Q: What surface does this minibinder cover on its target, a DUF1027 domain-containing protein from the Terrabacteria group?

A: It covers a short helical stretch, a strand and nearby loops, where charged and hydrophobic side chains mingle. All structures and outcomes here are computed predictions, plausible but unverified by measurement.

Q: The target sequence is: MIIETEVGSFEIVKNYRDAFDITKFVERYVDVAFDRYTYIVGDMASDILRLRGFSQDPKGVNGYKKIPDYINESCNHNCPFYVLKRIKKEQVKV

The starting binder is: MSLKEAVKELVKAKGGSEKEKRAFLMEILDKVNEGLQDYLDYLYLMKSRSSGKEKEKYERQIEEVQQFMRSFADMIMNI

Predicted structure:
Amino acid sequence: MIIETEVGSFEIVKNYRDAFDITKFVERYVDVAFDRYTYIVGDMASDILRLRGFSQDPKGVNGYKKIPDYINESCNHNCPFYVLKRIKKEQVKV
Amino acid sequence: MSLKEAVKELVKAKGGSEKEKRAFLMEILDKVNEGLQDYLDYLYLMKSRSSGKEKEKYERQIEEVQQFMRSFADMIMNI
Repeated sequence: MIIETEVGSFEIVKNYRDAFDITKFVERYVDVAFDRYTYIVGDMASDILRLRGFSQDPKGVNGYKKIPDYINESCNHNCPFYVLKRIKKEQVKV
Repeated sequence: MSLKEAVKELVKAKGGSEKEKRAFLMEILDKVNEGLQDYLDYLYLMKSRSSGKEKEKYERQIEEVQQFMRSFADMIMNI
């Protein structure tokens, strides 16, 4: 499922327990913190939305392969969470 | 010594290729953002529990943190 937002276009890769709320996502999105990441994980472990960015490089410091470990640490009691993948728009010719 | 100069000294001490130095700068940015995101989580929780002037206080603090994040990221990108 693909979503269009004011902070970008994303594919919802995972939406565990219907966690995704576009209003909360946009509110918590900080461009300089997330724009360079291909993946964004949101979780509701503390009754507020937390966002974390992960890179397309699977072996990097914040590589996307670390997402399962992050979710296991942040969602100890099966909390709602989602995983978004950024959709790159067609490059505009200049 | 400014924050920008301190970061430049860390990168100089680290050494390596331009690619390796840029990767180290990105690691620094990631670690700082992780800490600031934790602080933002706290501020949003406190905002959710507040009303009136107290809520406005947390809203201002959130904006200040986000502005710092933008300034710091810009600094990192321009080193």

How do its substitutions Q37E and R70E alter recognition of the target?

A: Predicted recognition worsens sharply. In the starting design, our reference until a trial beats it, binder Q37 on helix 2 touches target F34, and binder R70 on helix 3 forms a salt bridge with target D31. The variant cannot be placed reliably. Repulsion from D31 may contribute, but neither substitution is isolated.

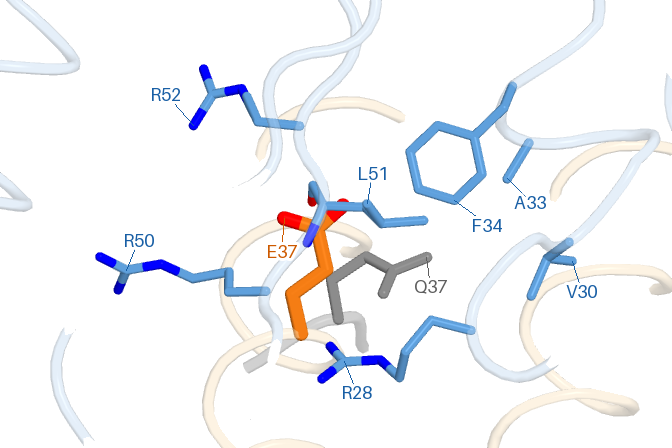
Q37E near target F34 and R52, with the old side chain gray, the new orange and target residues blue. These views use one predicted model apiece and draw its polar contacts as dashes; a bond that most other predictions lack is treated as absent in the text.

Q: Does Y44G make a weaker binder?

A: Yes, it is predicted to be far weaker, so the reference stays. Binder Y44 on helix 2 rests against target E27 and R28; with glycine, no dependable binding arrangement emerges. Glycine removes the ring and may also loosen the helix.

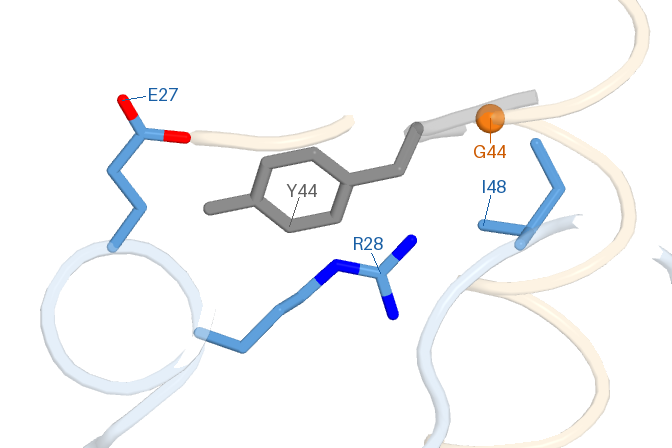
Y44G beside target E27, R28 and I48.

Q: Is L40E with Y44F a downgrade?

A: No, a predicted upgrade, and the new reference. Binder L40 only grazes target R28 and V30, whereas E40 forms a salt bridge with R28. Binder F44 keeps a ring against R28, though contacts with target E27 and F34 lapse. Either substitution could supply the gain.

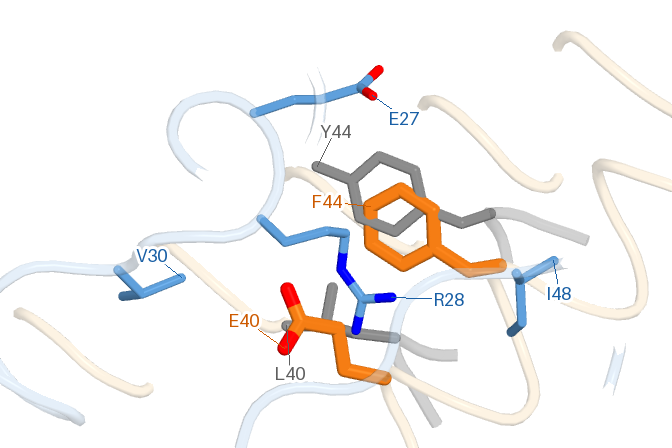
L40E and Y44F near target E27, R28 and V30.

Q: What do K4R and E34N do to recognition?

A: Modelled recognition improves, and both join the reference. Binder position 4, on helix 1, has no lasting target contact either way, while N34 on helix 2 retains the hydrogen bond to target N62. Nearby binder residues gain contacts with target R36 and V61, suggesting an indirect benefit.

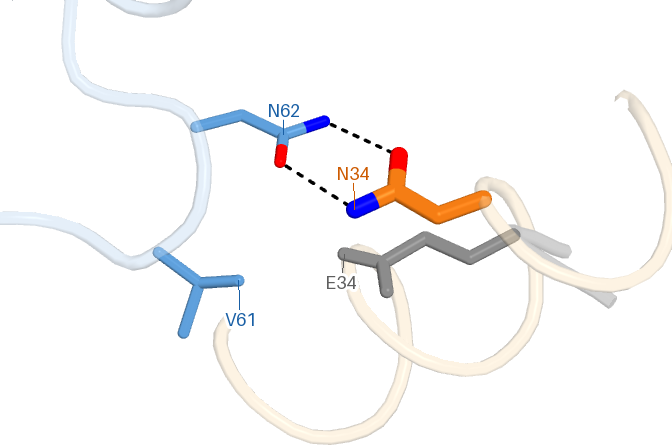
E34N beside target V61 and N62.

Q: Do S48R and R70H weaken binding?

A: No, predicted binding is about unchanged, and neither is kept. Binder R48 reaches target I48 more fully than serine does. Binder H70 still touches target V32, but trades the salt bridge to target D31 for a hydrogen bond. Gains and losses may cancel.

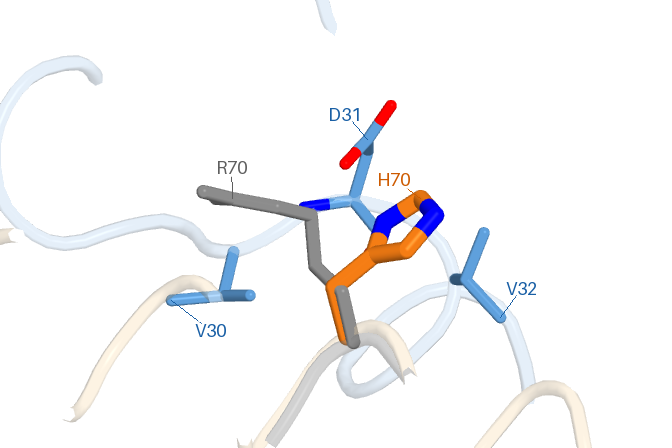
R70H near target V30, D31 and V32.

Q: Should Q37K with F44W count as a downgrade?

A: No, a lateral move in the predictions, leaving the reference alone. Binder K37 keeps contact with target F34, but loses glutamine's hydrogen bond to the target L51 backbone and brings positive charge near target R28. Binder W44 spans target E27 and R28, perhaps compensating.

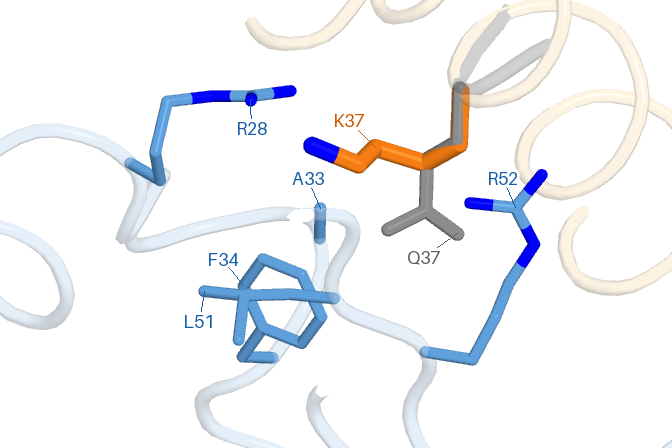
Q37K near target R28, F34 and L51.

Q: How does recognition respond to D30Y and N34R?

A: It is predicted to worsen greatly, so both are dropped. Binder D30 on helix 2 makes a salt bridge with target R36 and a hydrogen bond to target Y37, and tyrosine loses both. Binder R34 gives up the bond to target N62 and approaches positively charged target R52. Both changes seem ill suited to this basic patch.

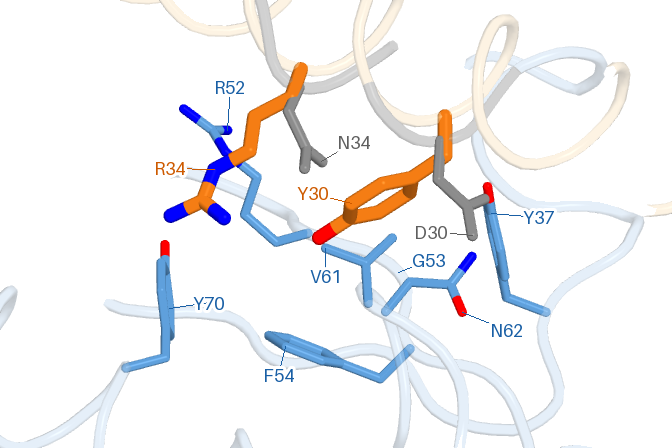
D30Y and N34R near target Y37, R52, V61 and N62.

Q: Is the binder weaker with N34L and R70Y?

A: Yes, weaker as modelled, and the reference stands. Binder L34 touches target N62 but cannot replace asparagine's hydrogen bond. Binder Y70 still covers target V30 through V32, with a hydrogen bond replacing the D31 salt bridge. Contact alone may not make up for polar pairing.

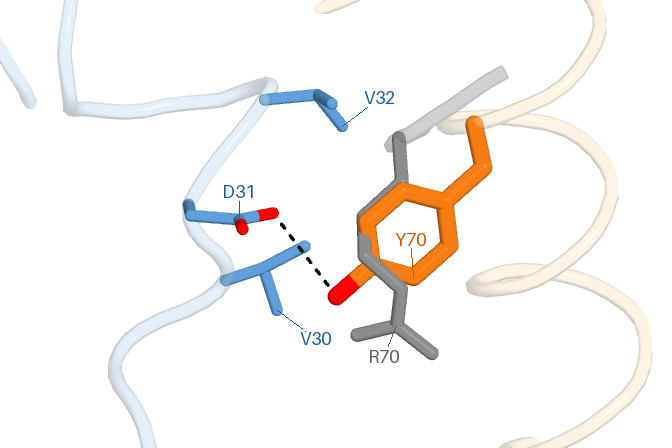
R70Y beside target V30, D31 and V32.

Q: Is Q67E a step down?

A: No, the computed move is essentially sideways, and it is not adopted. Neither side chain at this helix 3 position steadily engages the target. Binder R70 loses its salt bridge to target D31 and binder F44 gains contact with target E27, with little net effect.

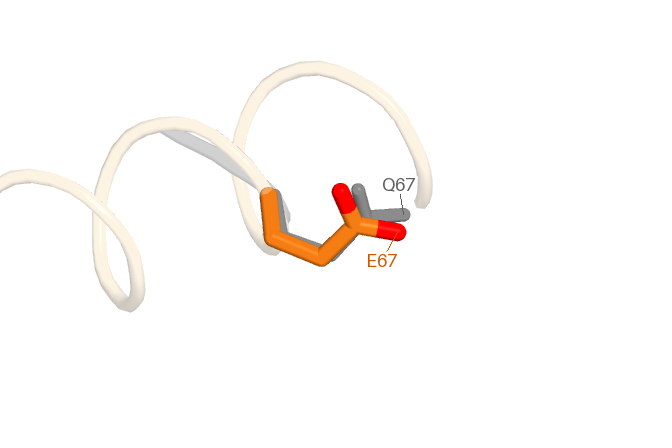
Q67E, with no target residue close enough to draw.

Q: How do N33A and Q37I affect recognition?

A: Predicted recognition becomes much worse, and neither is retained. Binder N33 on helix 2 hydrogen bonds to target Y37, whereas alanine merely brushes target R36. Binder I37 meets target A33 and F34 but loses the backbone bond to target L51. Lost hydrogen bonding may matter, though this trial cannot apportion the cost.

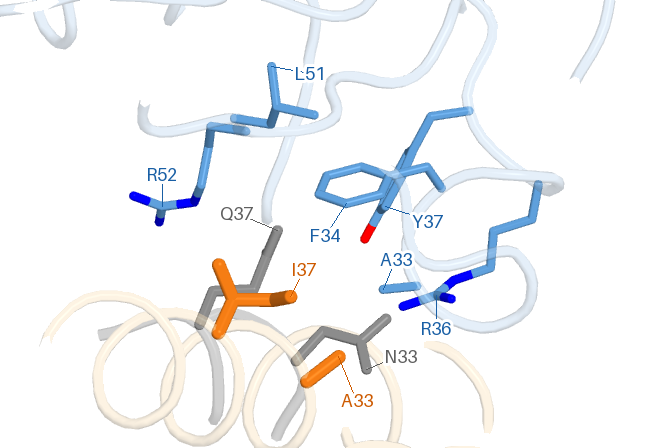
N33A and Q37I near target A33, F34, Y37 and L51.

Q: Do M69K and R70K make binding weaker?

A: No, expected binding is much the same, and the reference holds. Binder K69 touches target V30 as methionine does, plausibly through its hydrocarbon stem. Binder K70 stays against target V30 and D31 without arginine's salt bridge, which appears dispensable here.

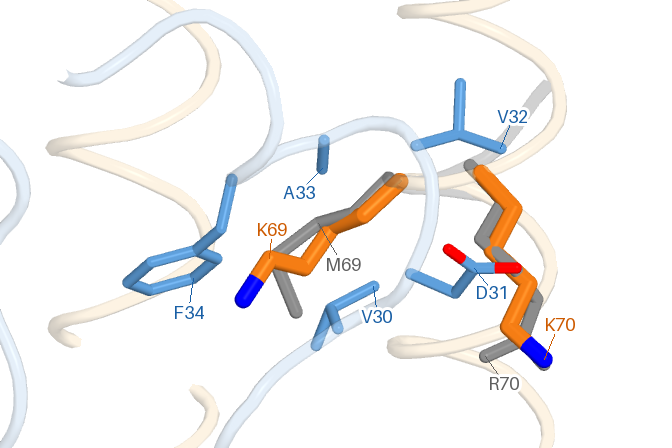
M69K and R70K near target V30, D31 and V32.

Q: Would L29I with F44N be a downgrade?

A: Yes, a predicted downgrade, so both are discarded. Binder L29 on helix 2 lies against target R36, which isoleucine hardly reaches. Binder N44 still meets target R28 but offers less surface than a ring, and binder E40 loses its salt bridge there. Poorer coverage of these arginines may explain it.

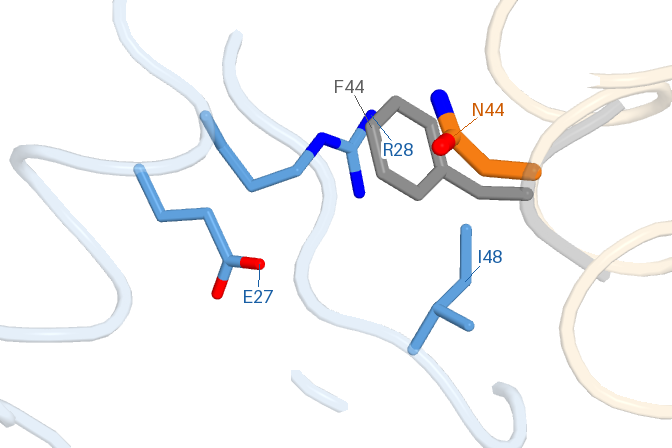
F44N beside target E27, R28 and I48.

Q: How does Q37V alone alter recognition?

A: Recognition is predicted to improve, making this the reference. Binder V37 keeps contact with target F34 while giving up the bond to target L51. Binder N33 switches its hydrogen bond from target Y37 to the backbone of target A33. A compact hydrophobic side chain may let the helix settle more favorably.

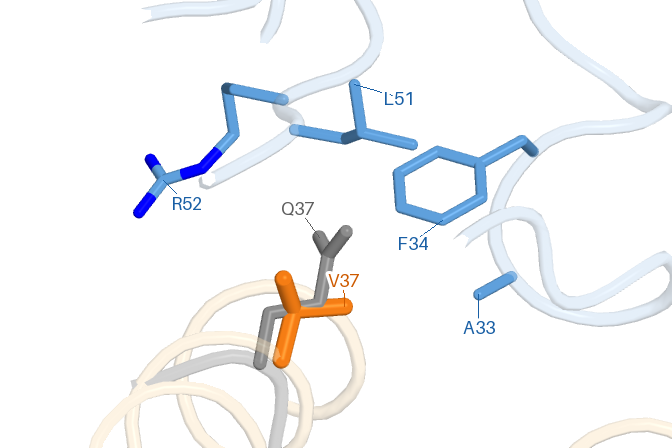
Q37V near target A33, F34, L51 and R52.

Q: Does pairing L45D with R70F weaken the binder?

A: Yes, severely in the prediction, and neither carries forward. In the reference, binder L45 on helix 2 contacts target I48, and binder R70 pairs with target D31. The variant has no trustworthy placement. Charge beside hydrophobic I48 is a plausible cost, inseparable here from losing the arginine.

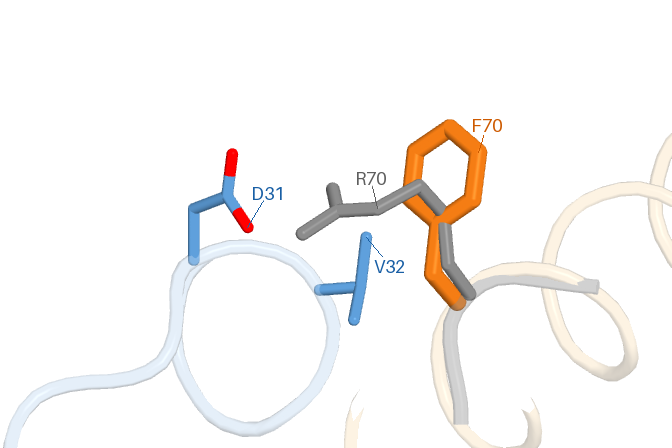
R70F near target D31 and V32, with the variant laid onto the earlier design's pose.

Q: Should L29D with N34D be considered a downgrade?

A: Yes, a computed downgrade, so the reference remains. Binder D29 and D34 turn existing contacts with target R36 and R52, respectively, into salt bridges. However, binder M26 loses contact with R36, and binder D38 loses its bridge to R52. The new acids may simply displace established partners.

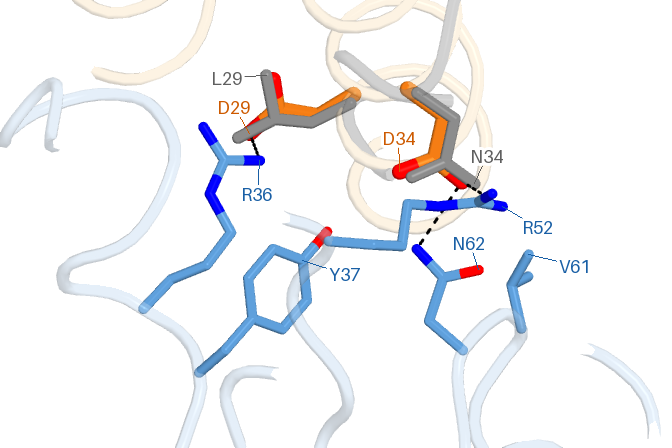
L29D and N34D near target R36, R52 and N62.

Q: What happens to recognition with D30A and E40L?

A: Modelled recognition deteriorates sharply, and both are rejected. Binder A30 still touches target V61 but loses aspartate's bonds to target R36 and Y37. Binder position 40 only skims the target before and after, so D30A is the likelier cause, though it is not isolated.

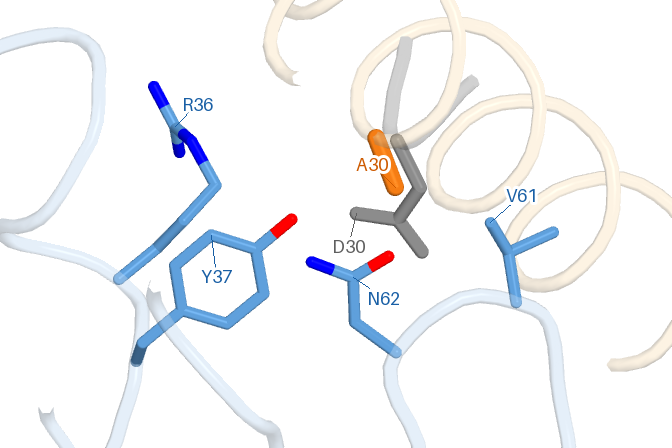
D30A near target R36, Y37 and V61.

Q: Which design is best overall?

A: The one carrying K4R, E34N, Q37V, L40E and Y44F. It is predicted to be far better than the start, with a confidently modelled interface.

Its sequence is: MSLREAVKELVKAKGGSEKEKRAFLMEILDKVNNGLVDYEDYLFLMKSRSSGKEKEKYERQIEEVQQFMRSFADMIMNI

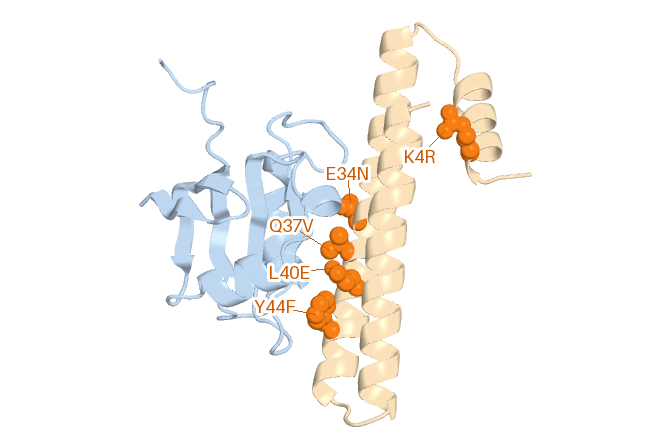
The final complex, with the target pale blue, the binder pale orange and side chains differing from the start as orange spheres.

Q: What does this target want from a binder?

A: The predictions favor an interface carried by binder helix 2. They favor aspartate at 30 for target R36 and Y37, asparagines at 33 and 34 for hydrogen bonds, and acids at 38 and 41 facing target R52 and R28. Around these sit leucine at 29 against target R36, valine at 37 against target F34, an aromatic ring at 44 against target R28, and leucine at 45 against target I48. On helix 3, arginine at 70 pairs with target D31, though variants with histidine or lysine hold level.

They disfavor glycine at 44 and, judging from paired substitutions, removing binder D30, placing acids at binder positions 37, 45 or 70, and adding acids around target arginines that already have partners.